# A minibinder against a bacterial TerZ-family protein

The target is a putative bacterial stress response protein, annotated as TerZ- and CABP1.

Target sequence: MAISLQKGGNVSLTKTDPGLTNATVGLGWDARSTDGAAFDLDASVFLTGDSGKVLSDAHFVFYNQKTSPDGAVVHSGDNLTGEGEGDDESVSIDLPKVTPDVTRIVFAVTIHEAESRNQNFGMVRNAFMRVLNKDTNTEIARFDLSEDYSIETAMVFGEIYRHSGEWKFKAVGQGFAGGLAALAKDYGVNLG

Starting design, 89 residues: HVNMKDLSEEEKEEIRQKIRAITKEIFKDYERTSKEEAFRLLNIKVKNLARENGFSDSRKDSIVIILSIGLNLGSTEEEVYKKLERLVQ

Predicted starting complex, target first:
Amino acid sequence: MAISLQKGGNVSLTKTDPGLTNATVGLGWDARSTDGAAFDLDASVFLTGDSGKVLSDAHFVFYNQKTSPDGAVVHSGDNLTGEGEGDDESVSIDLPKVTPDVTRIVFAVTIHEAESRNQNFGMVRNAFMRVLNKDTNTEIARFDLSEDYSIETAMVFGEIYRHSGEWKFKAVGQGFAGGLAALAKDYGVNLG
Amino acid sequence: HVNMKDLSEEEKEEIRQKIRAITKEIFKDYERTSKEEAFRLLNIKVKNLARENGFSDSRKDSIVIILSIGLNLGSTEEEVYKKLERLVQ
Repeated sequence: MAISLQKGGNVSLTKTDPGLTNATVGLGWDARSTDGAAFDLDASVFLTGDSGKVLSDAHFVFYNQKTSPDGAVVHSGDNLTGEGEGDDESVSIDLPKVTPDVTRIVFAVTIHEAESRNQNFGMVRNAFMRVLNKDTNTEIARFDLSEDYSIETAMVFGEIYRHSGEWKFKAVGQGFAGGLAALAKDYGVNLG
Repeated sequence: HVNMKDLSEEEKEEIRQKIRAITKEIFKDYERTSKEEAFRLLNIKVKNLARENGFSDSRKDSIVIILSIGLNLGSTEEEVYKKLERLVQ
């Protein structure tokens, strides 16, 4: 069984799976409310150093900039079918290839067109983040979102970070009302 | 707010041309003024474009993000426009 984290919890990926090199971070949610339009959620990744700010604007990986400068972090894009089980968005990480100056890999999700569709994370059901070993296709850890974020349209799900020579996963679950642009600014992306 | 899926191809093309025009203006501003002033003008021009065409705040923000990152990373005007063009699909 994969390790299930509570908000604020963490686990060593390295100790849990000593052979881990290629990780897949999966993000999922229910695609539709019973009565409403489909949710269009986009995953974004902020590759930061110890300051908590991206190393450069290129270290903001999202739907329009899918690969990190070192090639280690790759955004897969949108859900292919919109049906079935498993992840709706995924991000691949070649952990040994991640440049040493990147100490935190932050995973955020935003609702595309949330304002025009009158949507927020309070309406999103069964949201989760999980980490898999890509080579063995085994789930190492997961975080299921259980809180009501009724006014927020962006959310940091979790982080993968370096600590004492290990990679660790932290469950964050923190909502933000300002959308992707505001969140990106908070992580040091230069938007003027 | 306007949903791009509800627009005719003619209406979408009009919006693409407006986006192309503003991209050209913003790249000229970046060349002709300080970076700080160019980004101030960028935000004003994109806000006006969004208001005039009924864009959601999400679409307005996407345009600001793509222009800002493109300018800061040294992308060409054409490279940036190609990314912005996808927002009208």

All structures and effects described here are predicted by models, and none has been checked by experiment.

The binder lies against the target mainly through helix 3. Its Ile65, Ser68 and Ile69 face a largely nonpolar patch made of target Phe60, Phe62, Leu180, Ala181, Val189 and Leu191. At one end of the helix, binder Ser56, Ser58 and Arg59 make polar contacts with target Glu113. At the other, binder Asn72 and Leu73 meet target Asp57. Helices 2 and 4 flank this strip. Each design below is made from the best one so far, the incumbent, and compared with it.

## The flanking helices and the central patch

Design 1 carries Lys83Ile in helix 4, where the lysine rests against target Asn64. Predicted affinity decreases sharply, and the model finds no reliable placement for the binder. A long, flexible side chain with a polar tip probably suits this amide neighbor better than a short, branched hydrocarbon.

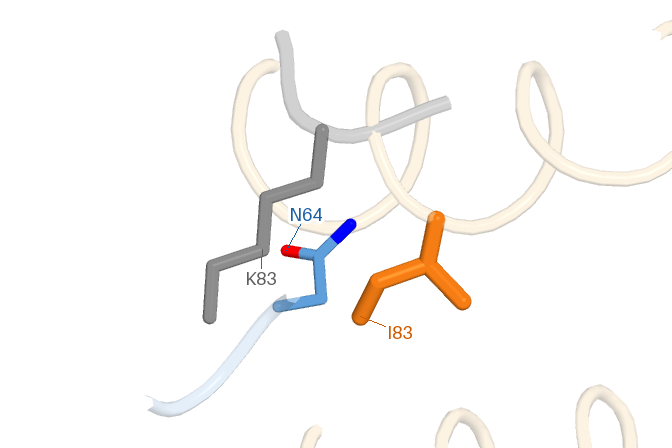
Lys83Ile laid onto the incumbent's pose beside target Asn64, with the old side chain gray, the new one orange and target residues blue. In every panel, a dashed line is a polar contact in that particular model; the text counts only contacts that most of the models share.

Design 2 pairs Arg32Ser in helix 1 with Leu87Glu in helix 4. Neither original residue has a lasting contact with the target. The pair is predicted to improve binding and is carried forward. Ser32 stays clear of the target, while Glu87 hydrogen-bonds to target Tyr63. A carboxylate is a good acceptor for a tyrosine hydroxyl, which may explain the gain, although the edits are not tried separately.

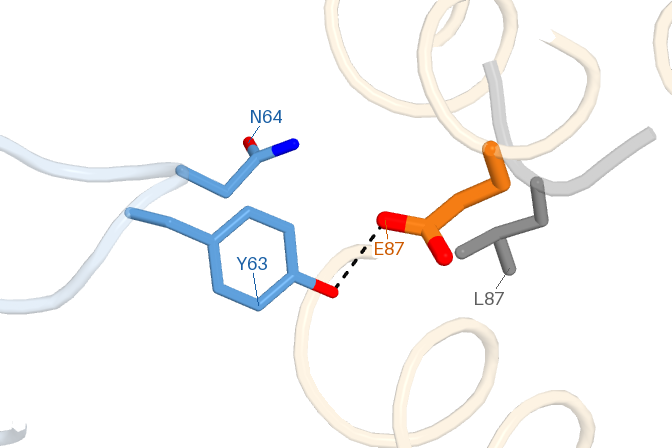
Leu87Glu with target Tyr63 and Asn64.

Design 3 makes Ser68Met in helix 3, where the serine sits against target Leu191. This is a much poorer predicted binder. Methionine touches the same leucine and gains no new partner. The contacts do not explain the loss, though space here may be limited.

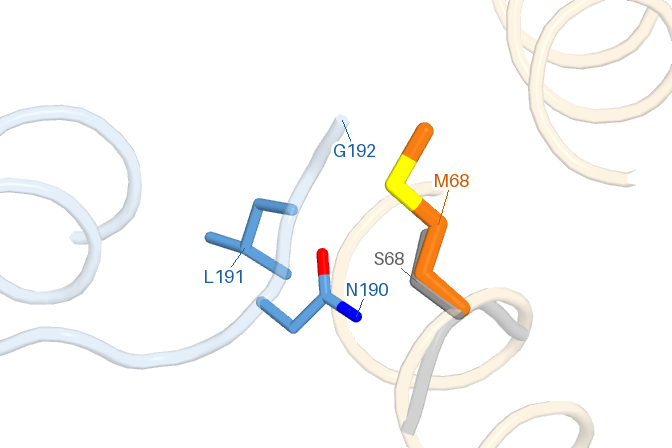
Ser68Met with target Asn190, Leu191 and Gly192.

Design 4 combines Ile69Thr and Glu87Asp. Ile69 lies against target Asp57, Phe60, Phe62 and Val189, and Glu87 bonds to Tyr63. The modelled interface deteriorates badly, leaving no dependable pose. Threonine brings a hydroxyl to a mostly nonpolar site, and aspartate may be too short to reach the tyrosine. Either could be responsible.

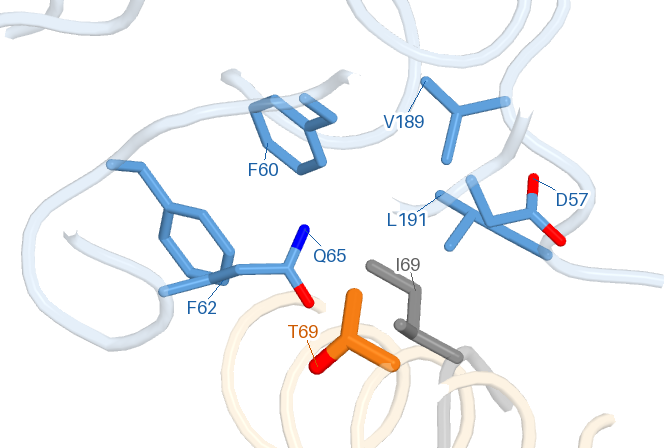
Ile69Thr with target Asp57, Phe60, Phe62, Gln65, Val189 and Leu191.

Design 5 introduces Ile65Val and Leu73Lys, both in helix 3. Ile65 contacts target Phe62, Leu180, Ala181 and Leu191, while Leu73 covers target Asp57 and Ala58. The result is expected to be a far weaker binder. Valine trades Leu180 for Phe60, and lysine leaves the leucine's partners to hydrogen-bond with target Gln65. That bond apparently cannot make up for the altered packing at one or both sites.

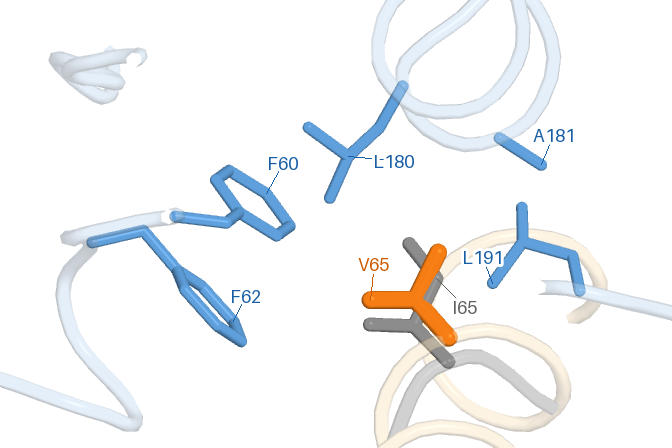
Ile65Val with target Phe60, Phe62, Leu180, Ala181 and Leu191.

Design 6 has Phe39Pro, Ser62Thr and Ile65Met. In the incumbent, Phe39 of helix 2 touches target Gly192, Ser62 hydrogen-bonds to target Tyr63, and Ile65 sits on the nonpolar patch. Predicted affinity is essentially unchanged, so the incumbent stays. Proline still meets Gly192, threonine only grazes Tyr63, and methionine keeps the isoleucine's partners while adding Phe60. Elsewhere, binder Arg59 gains packing on Glu113, but binder His1, Ser58 and Asp61 lose contacts. Gains and losses may cancel.

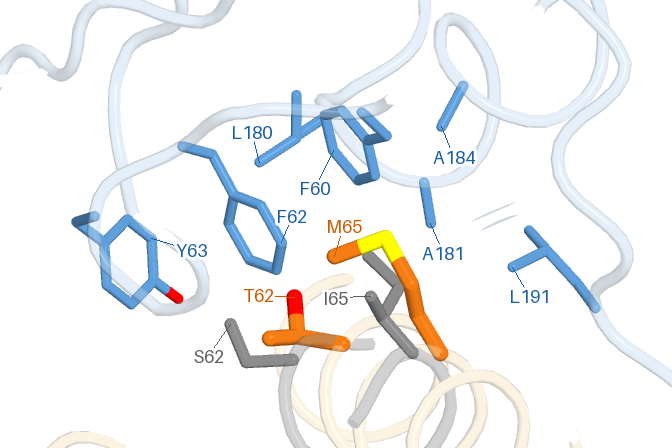
Ile65Met and Ser62Thr with target Phe60, Phe62, Tyr63, Leu180, Ala181, Ala184 and Leu191.

Design 7 makes the single edit Ile69Leu, at the residue touching target Asp57, Phe60, Phe62 and Val189. Predicted affinity increases, and this becomes the incumbent. Leucine keeps the first three partners and exchanges Val189 for Leu191. Binder Asn43 and Ser68 also gain hydrogen bonds to the backbone of target Gly192. The two isomers differ in where they branch, so the benefit probably comes from shape, with leucine letting the helix settle more closely.

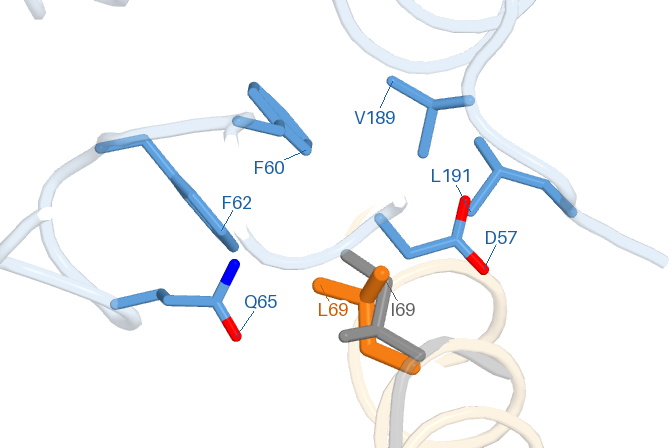
Ile69Leu with target Asp57, Phe60, Phe62, Gln65, Val189 and Leu191.

## The Asn64 loop, the target's tail and the ends of helix 3

Design 8 applies Phe39His and Ile66His. Phe39 now lies against target Leu191 and Gly192, and Ile66 of helix 3 against target Asn64. The modelled interface improves, and both edits are kept. His39 touches only Gly192, whereas His66 packs against target Phe62 and Asn64 and hydrogen-bonds to the latter. Binder Asn43 moves its bond to the Leu191 backbone, and Ser68 loses its bond to Gly192. A ring that can both pack and hydrogen-bond plausibly suits the Asn64 loop, but neither edit can be credited alone.

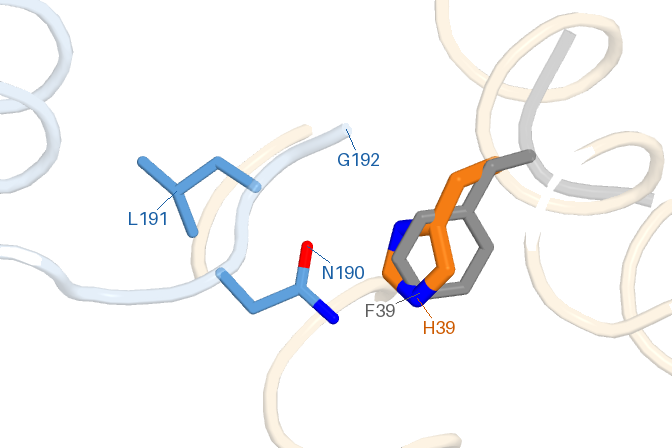
Phe39His with target Asn190, Leu191 and Gly192.

Design 9 combines Leu69Met and Asn72Asp. Leu69 rests on target Asp57, Phe60 and Phe62, while Asn72 hydrogen-bonds to that aspartate and to the backbone of target Asn190. These edits are predicted to impair binding severely, and no credible complex emerges. Asp72 would lose the amide's donor group and set a negative charge beside the target's carboxylate. Methionine may also fit less well than leucine.

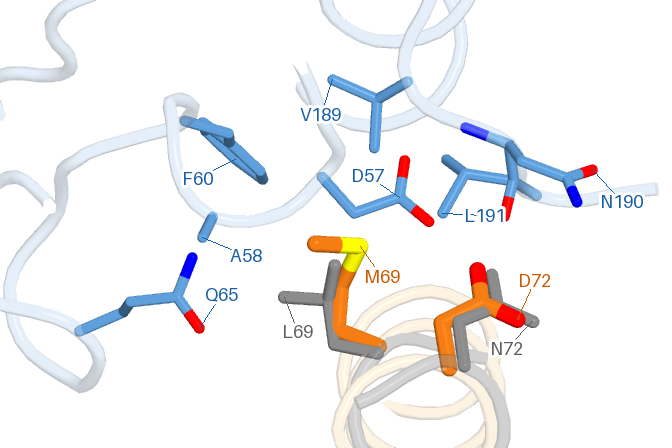
Leu69Met and Asn72Asp laid onto the incumbent's pose, with target Asp57, Ala58, Phe60, Gln65, Val189, Asn190 and Leu191.

Design 10 brings Asp6Glu, Lys35Glu and Arg59Ile. Asp6, in a loop, has no persistent target contact. Lys35 in helix 2 just brushes target Asn190, and Arg59 in helix 3 is by now only marginally in touch with target Glu113. This is a better predicted binder and takes over as the incumbent. The new side chains are just as peripheral, so contacts offer no explanation. An effect on the binder's own fold or overall charge is possible.

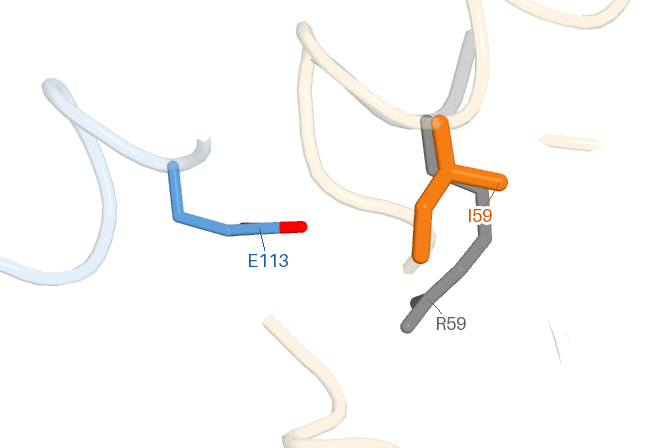
Arg59Ile with target Glu113.

## Around target Asp57 and Phe60

Design 11 tries Leu69Phe and Asn72Ser, replacing the leucine on target Asp57, Phe60 and Phe62 and the asparagine that bridges target Asp57 and Asn190. Predicted affinity falls steeply, with no trustworthy binding mode. The phenyl ring may crowd the patch, and serine is probably too short to span the asparagine's partners.

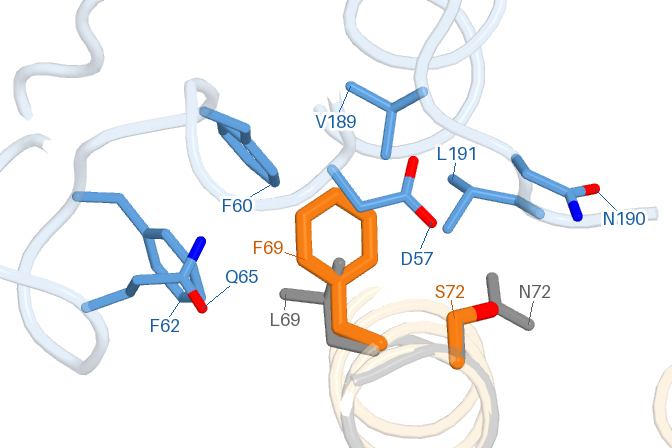
Leu69Phe and Asn72Ser laid onto the incumbent's pose, with target Asp57, Phe60, Phe62, Gln65, Val189, Asn190 and Leu191.

Design 12 changes only that leucine, with Leu69Trp facing the same target aspartate and phenylalanines. It is expected to be a much weaker binder, and the model cannot settle on a pose. Here the loss belongs to position 69 alone. Being nonpolar is evidently not enough, and the indole is probably too bulky for a site that accepts leucine and isoleucine.

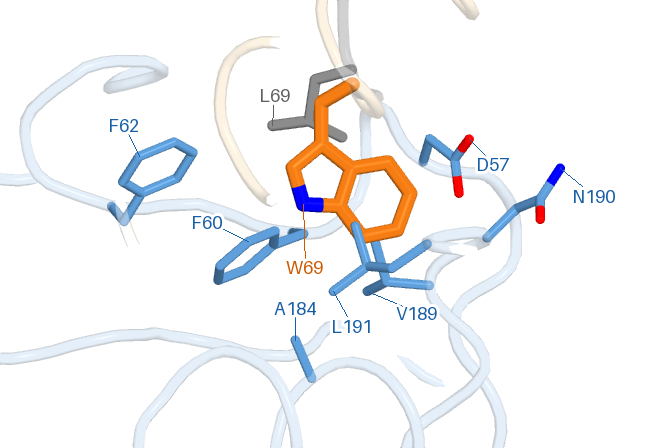
Leu69Trp laid onto the incumbent's pose, with target Asp57, Phe60, Phe62, Ala184, Val189, Asn190 and Leu191.

Design 13 joins Lys5Ile with Leu73Phe. Lys5, in a loop, lies near the like charge of target Arg117, and Leu73 packs against target Asp57 and Ala58. The modelled interface deteriorates greatly, and the binder's position becomes uncertain. Removing a repulsion should in principle help, so suspicion falls on the rigid ring at 73, though a structural role for Lys5 is not excluded.

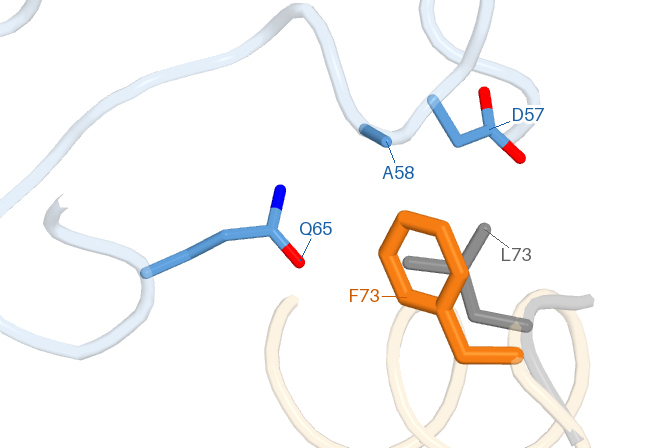
Leu73Phe laid onto the incumbent's pose, with target Asp57, Ala58 and Gln65.

## The rim of the interface

Design 14 makes His39Asn, where the histidine leans on target Gly192. The edit is predicted to impair binding strongly. Asparagine still reaches Gly192, while binder Ser58 loses its contact with target His112 elsewhere in the interface. These small changes do not account for so large a drop, particularly since proline is tolerated here among the edits of design 6.

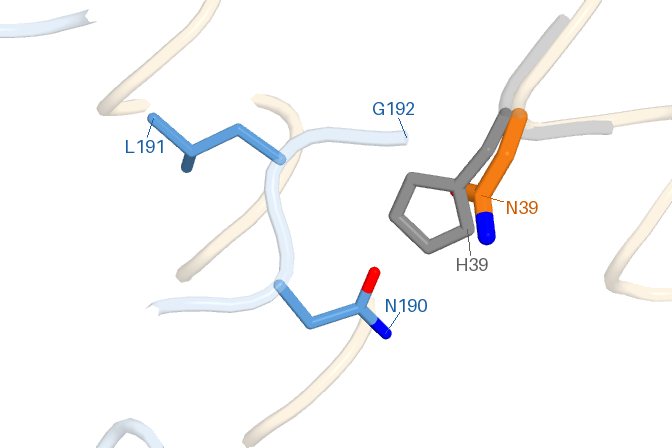
His39Asn with target Asn190, Leu191 and Gly192.

Design 15 carries His66Thr and Leu73Arg. His66 lies along target Phe62, Tyr63 and Asn64, bonding to the last, and Leu73 covers target Asp57 and Ala58. Predicted affinity decreases by a wide margin. Threonine scarcely reaches Asn64, and arginine turns to target Gln65, as lysine does in design 5. Binder His1, Asp61 and Ser62 gain contacts, but Ser58 loses target His112, Leu69 loses Phe60, and Lys83 loses its bond to the Asn64 backbone. Lost packing at both edited sites is a likely cause.

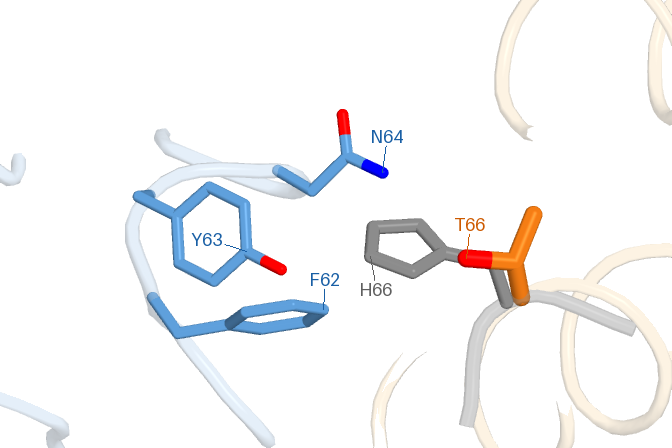
His66Thr with target Phe62, Tyr63 and Asn64.

Design 16 pairs Glu35Lys with Leu73Tyr. Glu35 only skims target Asn190, while Leu73 sits on target Asp57 and Ala58. The outcome is a far poorer predicted binder that lacks a well-defined pose. Earlier incumbents dock with Lys35, which makes the tyrosine the likelier cause. As with phenylalanine, its ring may not fit against this loop.

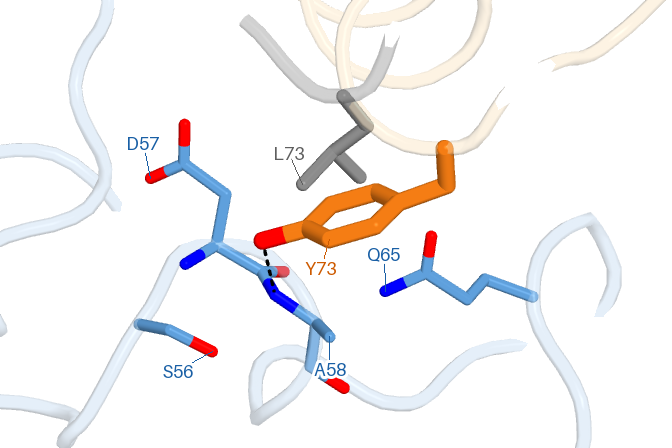
Leu73Tyr laid onto the incumbent's pose, with target Ser56, Asp57, Ala58 and Gln65.

Design 17 combines Lys5Ala, Leu69Met and Leu73Ile. The lysine is near target Arg117, Leu69 touches target Asp57, Phe60 and Phe62, and Leu73 touches target Asp57 and Ala58. Together the edits are predicted to impair binding heavily, and no convincing pose remains. Both leucine replacements conserve nonpolar character and approximate size, hinting that exact shape matters, but the three effects cannot be separated.

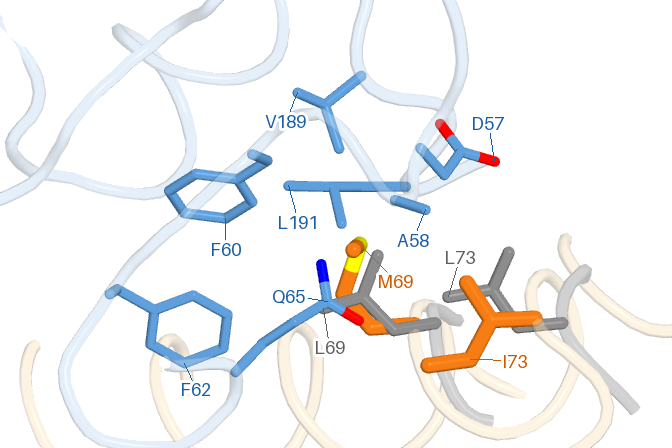
Leu69Met and Leu73Ile with target Asp57, Ala58, Phe60, Phe62, Gln65, Val189 and Leu191.

## What the target asks of a binder

The best design overall is design 10, which carries Asp6Glu, Arg32Ser, Lys35Glu, Phe39His, Arg59Ile, Ile66His, Ile69Leu and Leu87Glu. It is expected to be a much stronger binder than the starting design, and its interface is modelled with confidence.

Final sequence: HVNMKELSEEEKEEIRQKIRAITKEIFKDYESTSEEEAHRLLNIKVKNLARENGFSDSIKDSIVIHLSLGLNLGSTEEEVYKKLEREVQ

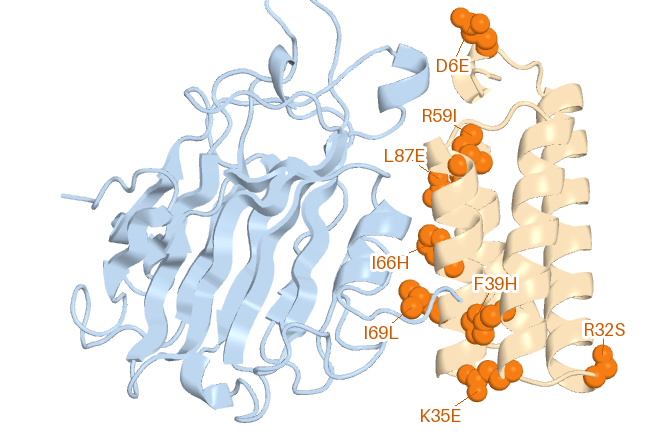
The final complex, with the target pale blue, the binder pale orange and side chains that differ from the start as orange spheres.

The predictions favor a helix that presents medium-sized aliphatic side chains to the target's Phe60, Phe62 and Leu191 patch and the neighboring Asp57 and Ala58. On the binder, that means leucine at 69, isoleucine or possibly methionine at 65, and leucine at 73, with a small serine at 68.

Around this core, they favor polar side chains with the reach to hydrogen-bond. Binder Asn72 bridges target Asp57 and the Asn190 backbone, His66 and Lys83 engage Asn64, Glu87 meets Tyr63, and Ser56 and Ser58 hold Glu113. Binder His39 and Asn43 meet the target's tail. The starting salt bridge from Arg59 appears dispensable.

The clearest things to avoid, each tested alone, are tryptophan at 69, methionine at 68, isoleucine at 83 and asparagine at 39. The predictions also disfavor aromatic or positively charged residues at 73, aspartate or serine at 72, and shorter side chains at 65, 66 and 87, although that evidence comes only from combined edits.